The target is the chromosome partitioning protein ParB from Alphaproteobacteria.

Target sequence: MRIIDVPLNKIYVPTGKRKTLEPDKVETLAEDILENGLQVPIYVRLGKDRYVLVDGLHRVEAMKMLGEDMIEAKVVQAQKH

Starting nanobody, numbered sequentially along the chain: EVQLVESGGGLVQPGGSLTLSCAASGSLSDFDKVAWYRQAPGKKRELVAGIVPLDRTIYADSVKGRFTISRDNAKNSVYLQMNSLRAEDTAVYYCAVYPRGRLRDPHWGQGTLVTVSS

Co-folded model of the target and the binder:
């Protein structure tokens, strides 16, 4: 899978995923990202005019807290079965 | 281009206090994140404290409650108030400022030495 930079304002977070947000984890992760950079890209799939978050909610929120505009992501496709 | 000059380091007894200053040659308003790092001999440089957007502060666990980071954009300066100093706080302290929208390429100062010893 290729890694690309994705605008954070183009990432849709499904409602069910947003309910799993833990603010303390976001703060801890933001500290780590500031010191060490983002070590693991998020996973997204393509939507019509946006990206849909598959994995990496806390990384998305931590990058927002740090005032970043872009985040490294891997684009995945939904498997049809 | 921005140049950063740290000052205020020195020799201090355990339990003492120091205030570090970081003067920028340009406007700090161009930088949305500022931080203090430190490096003890033989160790990796580590984050001590930072200010990120919306004036949020970040502190390493080892300094929480003892150190306070602040910035004064009118004076183009970043500060680190260090209280209740311990021997393990001995290090060279570096100021860092991050260009807006950039996480990985901060500008670094030259460093100021803090020695905590009896």
């Amino acid at each position: 899978m290729r890694i690309i930079d994705v605008p954070l304002n183009k990432i849709y977070v499904p409602t069910g995923k947003r309910k799993t947000l833990e603010p303390d984890k976001v703060e801890t992760l933001a500290e780590d990202i500031l010191e060490n950079g983002l070590q693991v890209p998020i996973y997204v799939r393509l939507g019509k005019d946006r990206y849909v978050l598959v994995d990496g909610l806390h990384r998305v929120e931590a990058m927002k807290m740090l005032g970043e505009d872009m985040i490294e992501a891997k684009v995945v496709q939904a498997q049809k079965h | 281009e921005v140049q950063l000059v740290e000052s205020g380091g020195g020799l201090v007894q355990p339990g003492g206090s120091l205030t570090l200053s970081c003067a920028a040659s340009g406007s700090l308003s161009d930088f949305d994140k500022v931080a203090w790092y430190r490096q003890a001999p033989g160790k990796k440089r580590e984050l001590v404290a930072g200010i990120v957007p919306l004036d949020r502060t970040i502190y390493a666990d080892s300094v929480k409650g003892r150190f306070t980071i602040s910035r004064d954009n009118a004076k183009n300066s970043v500060y680190l108030q260090m209280n209740s100093l311990r021997a393990e706080d001995t290090a060279v302290y570096y100021c860092a400022v991050y260009p807006r929208g950039r996480l990985r390429d901060p500008h670094w100062g030259q460093g100021t030495l803090v020695t905590v010893s009896s």

All structures here are predictions, and every binding outcome is computed from their interfaces rather than measured.

## Round 1: D32L/P53Q

The edits D32L in CDR1 and P53Q in CDR2 are together predicted to weaken binding greatly. In the starting design, our first parent, P53 rests against target L66 and G67, while D32 only grazes them. The variant has no reliable pose, so we cannot read its contacts or divide the loss between the edits. Neither is kept.

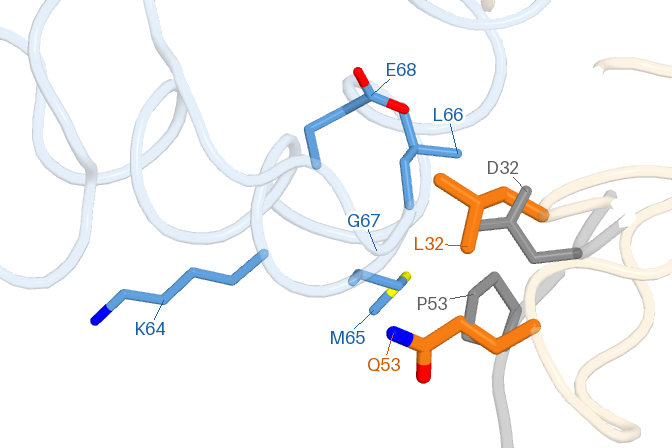
D32L/P53Q laid onto the parent's pose near target L66 and G67, with old side chains in gray, new ones in orange and target residues in blue. Only one of the repeated predictions is pictured each time, with dashes for its possible hydrogen bonds; only those that persist from model to model count as bonds in the text.

## Round 2: P53E/R104K

With P53E/R104K, the nanobody is less likely to bind, by the model, and the parent stays. R104 in CDR3 has no steady partner in the parent, and the variant cannot be placed with confidence. A charged glutamate may be a poor substitute for proline against the nonpolar target L66, although the paired edit leaves the cause open.

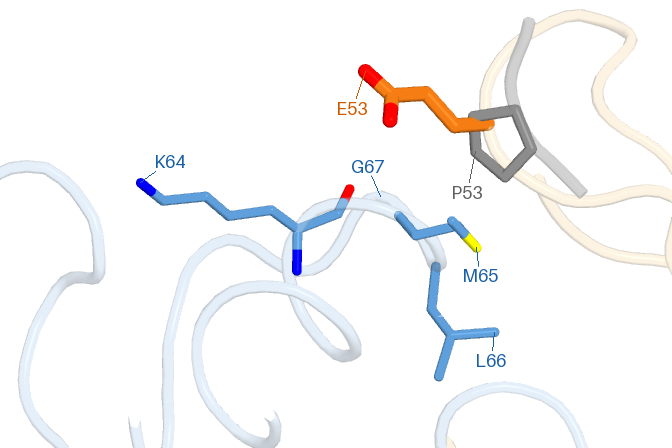
P53E beside the target stretch from K64 to G67.

## Round 3: I58L/L103I

I58L/L103I leaves predicted binding about the same and is not carried forward. In CDR2, I58 touches target E31, whereas leucine also reaches E27 and A30. In CDR3, L103 lies against target L34, M63, L66 and E68, but isoleucine retains only L66 and E68. A gain may offset a loss, or both edits may matter little.

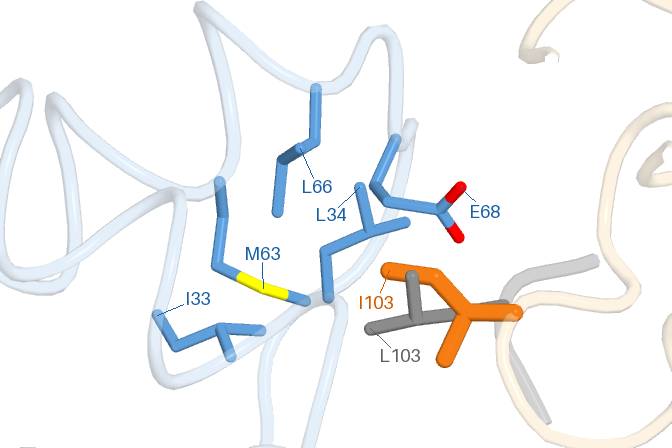
L103I with target L34, M63, L66 and E68.

## Round 4: D32E

D32E comes out behind in the prediction and is dropped. Aspartate brushes target L66 and G67, while the longer glutamate brushes only G67. Elsewhere, binder D61 now sits near target E31. Repulsion between these acids could contribute, but the faint contacts at position 32 do little to explain the result.

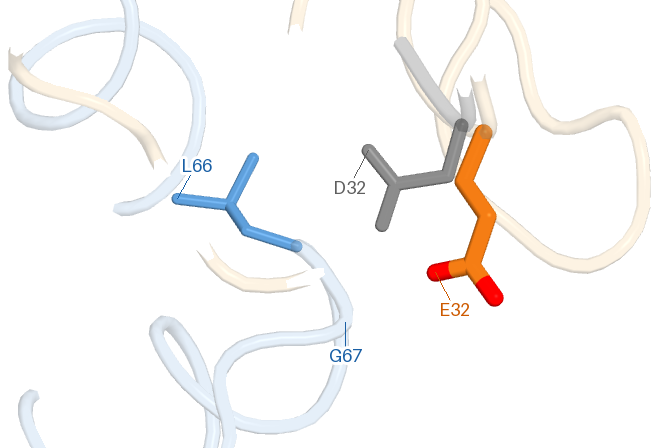
D32E near target L66 and G67.

## Round 5: V52Y

The CDR2 edit V52Y is predicted to diminish binding sharply, so the parent stands. Valine nestles against target L66, and with tyrosine no dependable pose emerges. A reasonable inference is that the large aromatic ring does not fit the space that valine occupies.

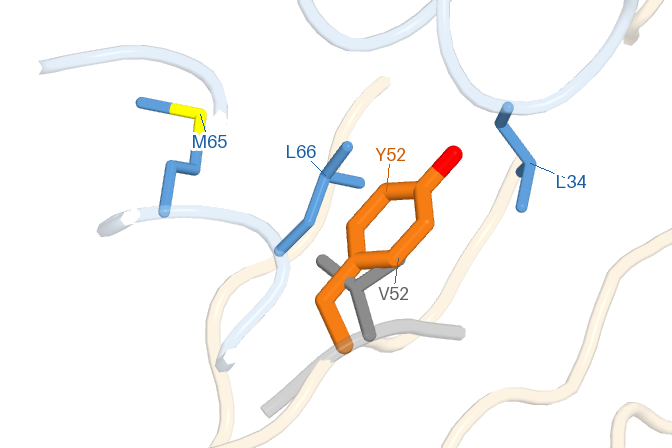
V52Y with target L34, M65 and L66.

## Round 6: V52I

V52I is predicted to strengthen binding, and this variant becomes the parent. Isoleucine keeps the contact with target L66 and adds M65. It preserves valine's branched shape with an extra carbon, which probably lets it cover more of this hydrophobic patch without crowding. Because the edit comes alone, we can credit it with the gain.

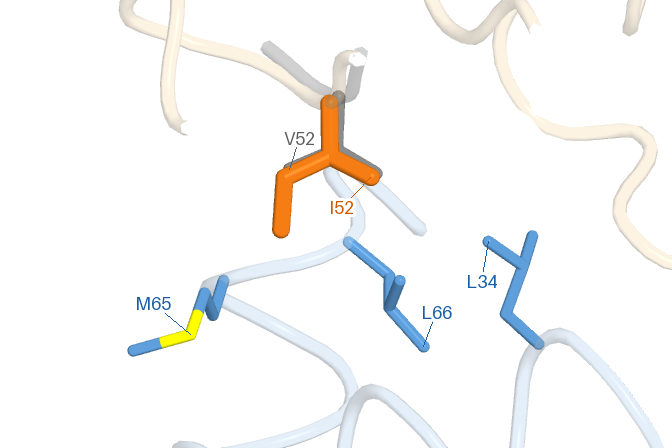
V52I with target L34, M65 and L66.

## Round 7: I52T/R102N

The I52T/R102N variant is predicted to bind far more weakly and is set aside. In the parent, I52 meets target M65 and L66, while R102 in CDR3 just skims E68. The variant yields no trustworthy pose. Suspicion falls on threonine, which is shorter than isoleucine and brings a hydroxyl to a nonpolar surface, but R102N may share the blame.

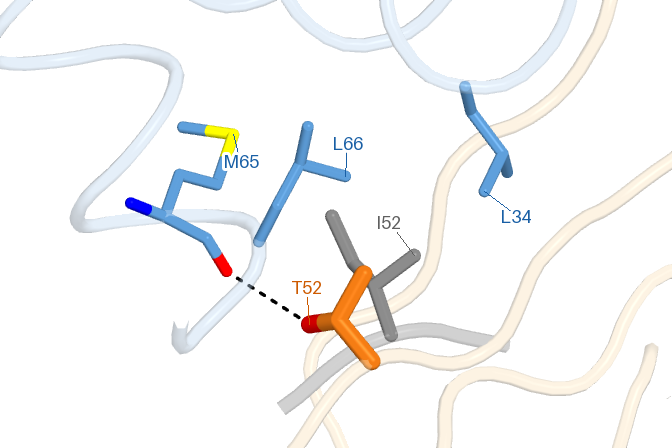
I52T alongside target L34, M65 and L66.

## Round 8: I58V

I58V comes out about level with the parent, which keeps its isoleucine. Both side chains lean on target E31. The carbon that separates valine from isoleucine matters at position 52 but seems dispensable here, perhaps because it reaches no additional target residue.

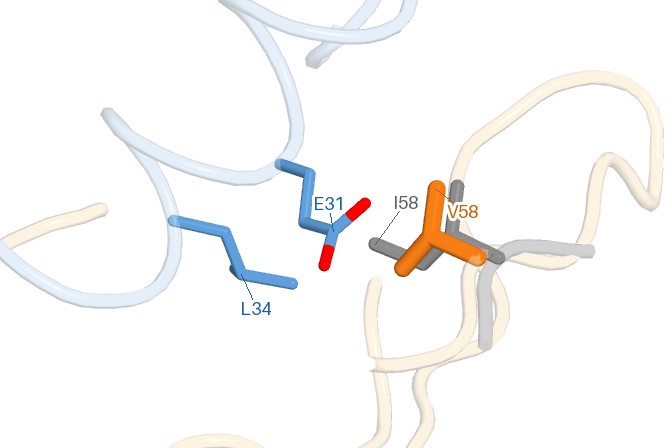
I58V near target E31 and L34.

## Round 9: L103E

L103E is predicted to weaken binding and is not kept. Leucine sits among target L34, M63, L66 and E68, whereas glutamate finds no lasting partner. A carboxylate probably suits neither the hydrophobic residues nor the acidic E68. New contacts appear elsewhere without making up the loss: binder K33 touches target L34, Y98 hydrogen-bonds to that residue's backbone, and binder R102 meets target M70.

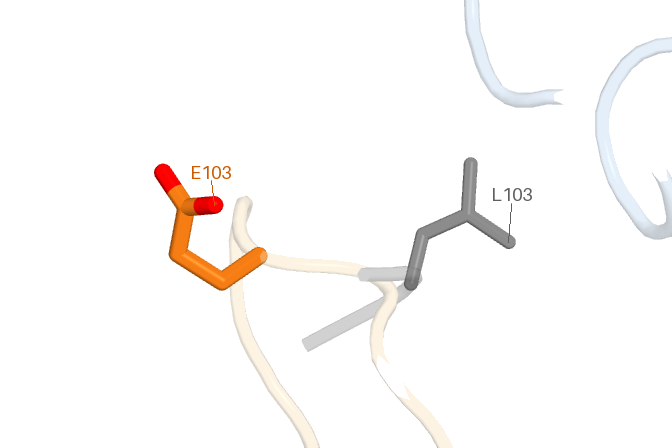
L103E with the parent laid onto the new pose, where no target residue is near enough to draw.

## Round 10: K33W/I52F

K33W/I52F comes out behind in the prediction, leaving the parent in place. K33 in CDR1 lies against target L66, hydrogen-bonds to its backbone and forms a salt bridge with E68. The variant docks differently, with W33 touching target M65 and bonding to its backbone, and F52 against target E27, E31 and M65. The lost charge and added bulk may both disfavor the original arrangement, but we cannot separate them.

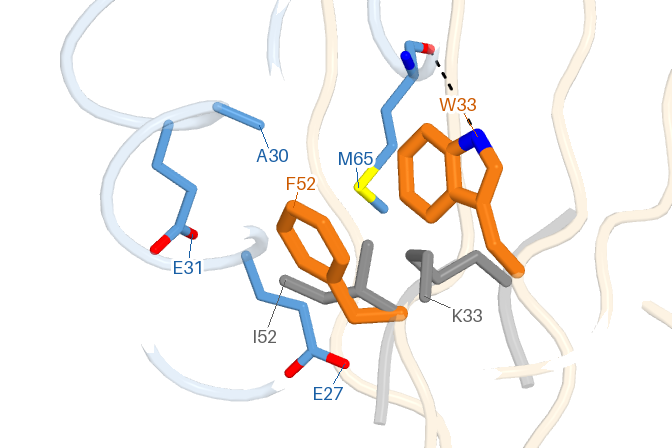
K33W/I52F near target E27, E31 and M65, with the parent laid onto the new pose.

## Round 11: L103K

By the model, L103K makes the nanobody less likely to bind, so leucine stays. Like glutamate, lysine holds no steady contact, and the same contacts from binder K33, Y98 and R102 appear elsewhere. Since opposite charges behave alike, the likelier cause is the loss of leucine's hydrophobic packing.

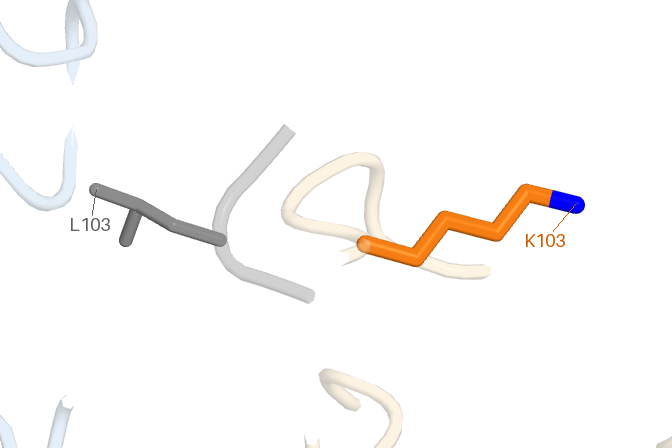
L103K with the parent superposed on the new pose and no target residue within drawing range.

## Round 12: I58L/Y98W

I58L/Y98W is predicted to boost binding, and both edits pass into the new parent. L58 adds target E27 to the existing contact with E31. In CDR3, W98 lies on target L34 as tyrosine does, perhaps covering it better with a larger ring.

Elsewhere, binder R104 gains a salt bridge to target D5, though L103 loses touch with target L34 and framework E46 approaches the like-charged target E35. The level outcome with I58L in round 3 hints that tryptophan matters, but neither edit is tested alone.

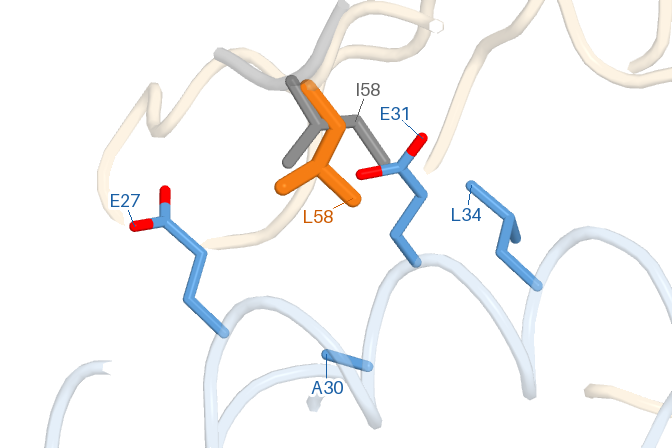
I58L with target E27, A30, E31 and L34.

## Round 13: P53H/G101K

P53H/G101K falls far behind the parent in the prediction and is discarded. Histidine keeps proline's contact with target L66 and adds G67. In CDR3, G101 only grazes target G67 and E68, while lysine lies against D69 and forms a salt bridge with it. Binder R100 loses its own bridge to D69, so the pairing is merely exchanged. These contacts do not account for so large a drop; replacing rigid proline and flexible glycine may disturb the loops.

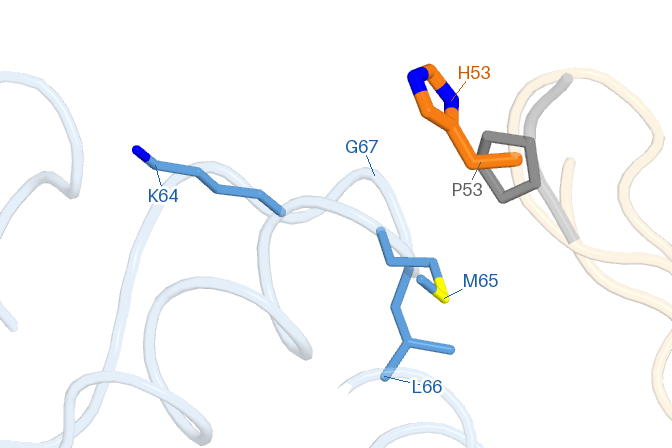
P53H beside target K64, M65, L66 and G67.

## Round 14: R56L/L103V

R56L/L103V is predicted to weaken binding substantially, and the parent is retained. At position 56 in CDR2, leucine touches target M65 just as arginine does. The visible change is at 103, where leucine contacts target M63 and E68 and makes a backbone hydrogen bond to E68, but valine hardly reaches E68. The bridge from binder R100 to target D69 also disappears. Valine may be too short, though a cost from R56L cannot be excluded.

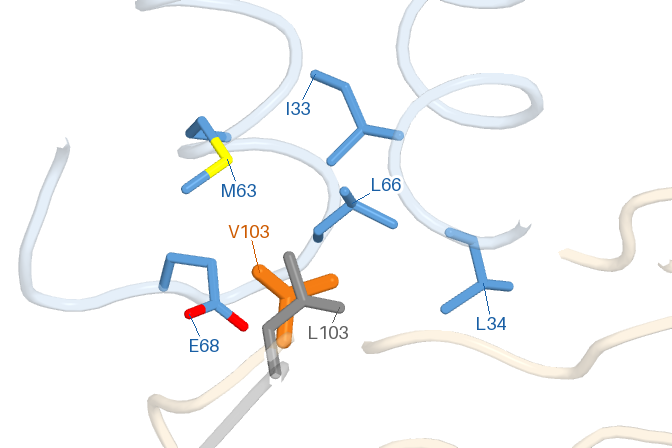
L103V with target L34, M63, L66 and E68.

## Round 15: L103K

On the current parent, L103K is predicted to diminish binding greatly and is rejected. Lysine gives up leucine's contacts with target M63 and E68 and finds no stable replacement. Binder K33 picks up target L34, but R100 loses its salt bridge to target D69, and R104 loses those to D5 and E72. Leucine may therefore hold CDR3 where its arginines can reach these acids, which could explain the heavier penalty than in round 11.

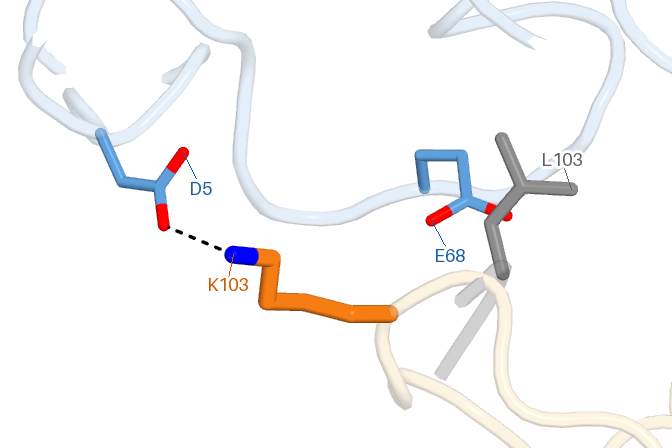
L103K with target D5 and E68, the parent laid onto the new pose.

## Round 16: P53V

With P53V alone, the nanobody is predicted to bind much more weakly, so proline remains. Valine still touches target L66 and adds G67, so lost contact is no explanation. That even a small nonpolar replacement is costly suggests that proline's constraint on the CDR2 backbone is what matters.

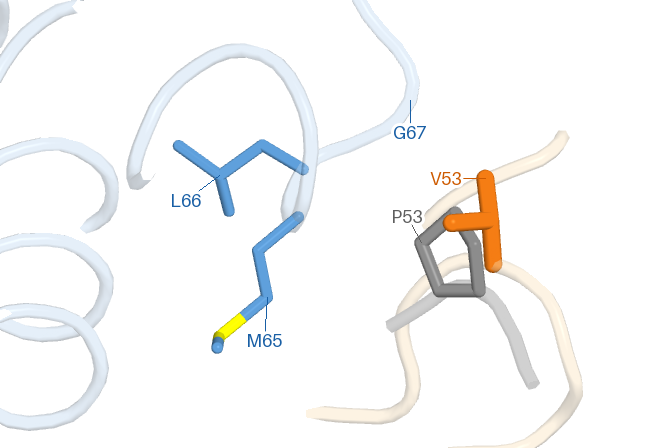
P53V next to target M65, L66 and G67.

## Round 17: K33Y/W98L

The K33Y/W98L variant is far less likely to bind, by the model, and is not adopted. Its placement is too uncertain to read, so we reason from the parent. Tyrosine cannot reproduce the salt bridge from K33 to target E68, and leucine offers target L34 less surface than W98 does. Either edit, or both, could be responsible.

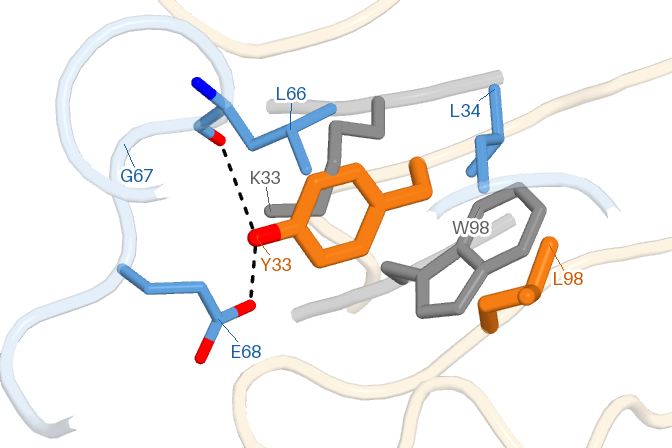
K33Y/W98L with target L34, L66, G67 and E68.

## Round 18: P53A/Y59I

The CDR2 pair P53A/Y59I comes out far behind in the prediction, and neither edit is kept. Alanine loses proline's contact with target L66, and isoleucine loses tyrosine's light touch on target E31. In the framework, Y37 no longer hydrogen-bonds to the backbone of target L34, nor does the L47 backbone bond to target E35. Binder D32 also nears the like-charged target E68.

In exchange, binder K33 and Y37 touch target L34 and E35, respectively, and binder E46 moves away from E35. Such scattered changes suggest a shift across the interface, which we cannot assign to either edit alone.

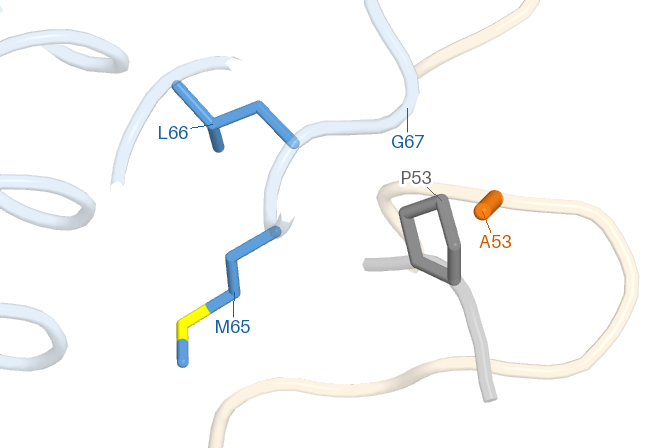
P53A next to target M65, L66 and G67.

## What the predictions favor

The best design of the series carries V52I/I58L/Y98W and is predicted to bind much more tightly than the start, with moderate confidence in its modelled interface.

Final sequence: EVQLVESGGGLVQPGGSLTLSCAASGSLSDFDKVAWYRQAPGKKRELVAGIIPLDRTLYADSVKGRFTISRDNAKNSVYLQMNSLRAEDTAVYYCAVWPRGRLRDPHWGQGTLVTVSS

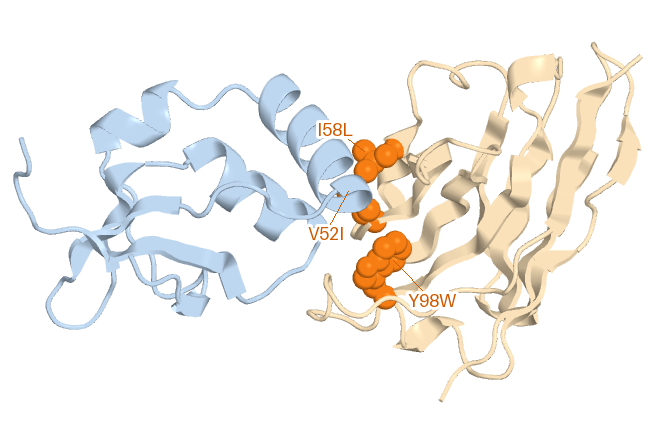
The final complex, with the target in pale blue, the binder in pale orange and the V52I/I58L/Y98W side chains as orange spheres.

The predictions favor well-fitted nonpolar side chains over target L34, M63, M65 and L66. Binder position 52 does best with isoleucine, ahead of valine, while variants carrying threonine or an aromatic ring fall behind. Position 53 favors proline, probably for loop shape. Position 103 favors leucine, with isoleucine tolerated alongside I58L. W98 and L58 are favored as a pair, although position 58 appears to accept several aliphatic residues.

Around this core, the modelled interface answers an acidic target with positive charge: binder K33 pairs with target E68, R100 with D69, and R104 with D5 and E72. Framework Y37 and L47 add hydrogen bonds at target L34 and E35, though no edit tests them. The predictions argue for keeping these polar partners, and against charge at 103, aromatic bulk at 52 or 33, lengthening D32 to glutamate, or replacing P53.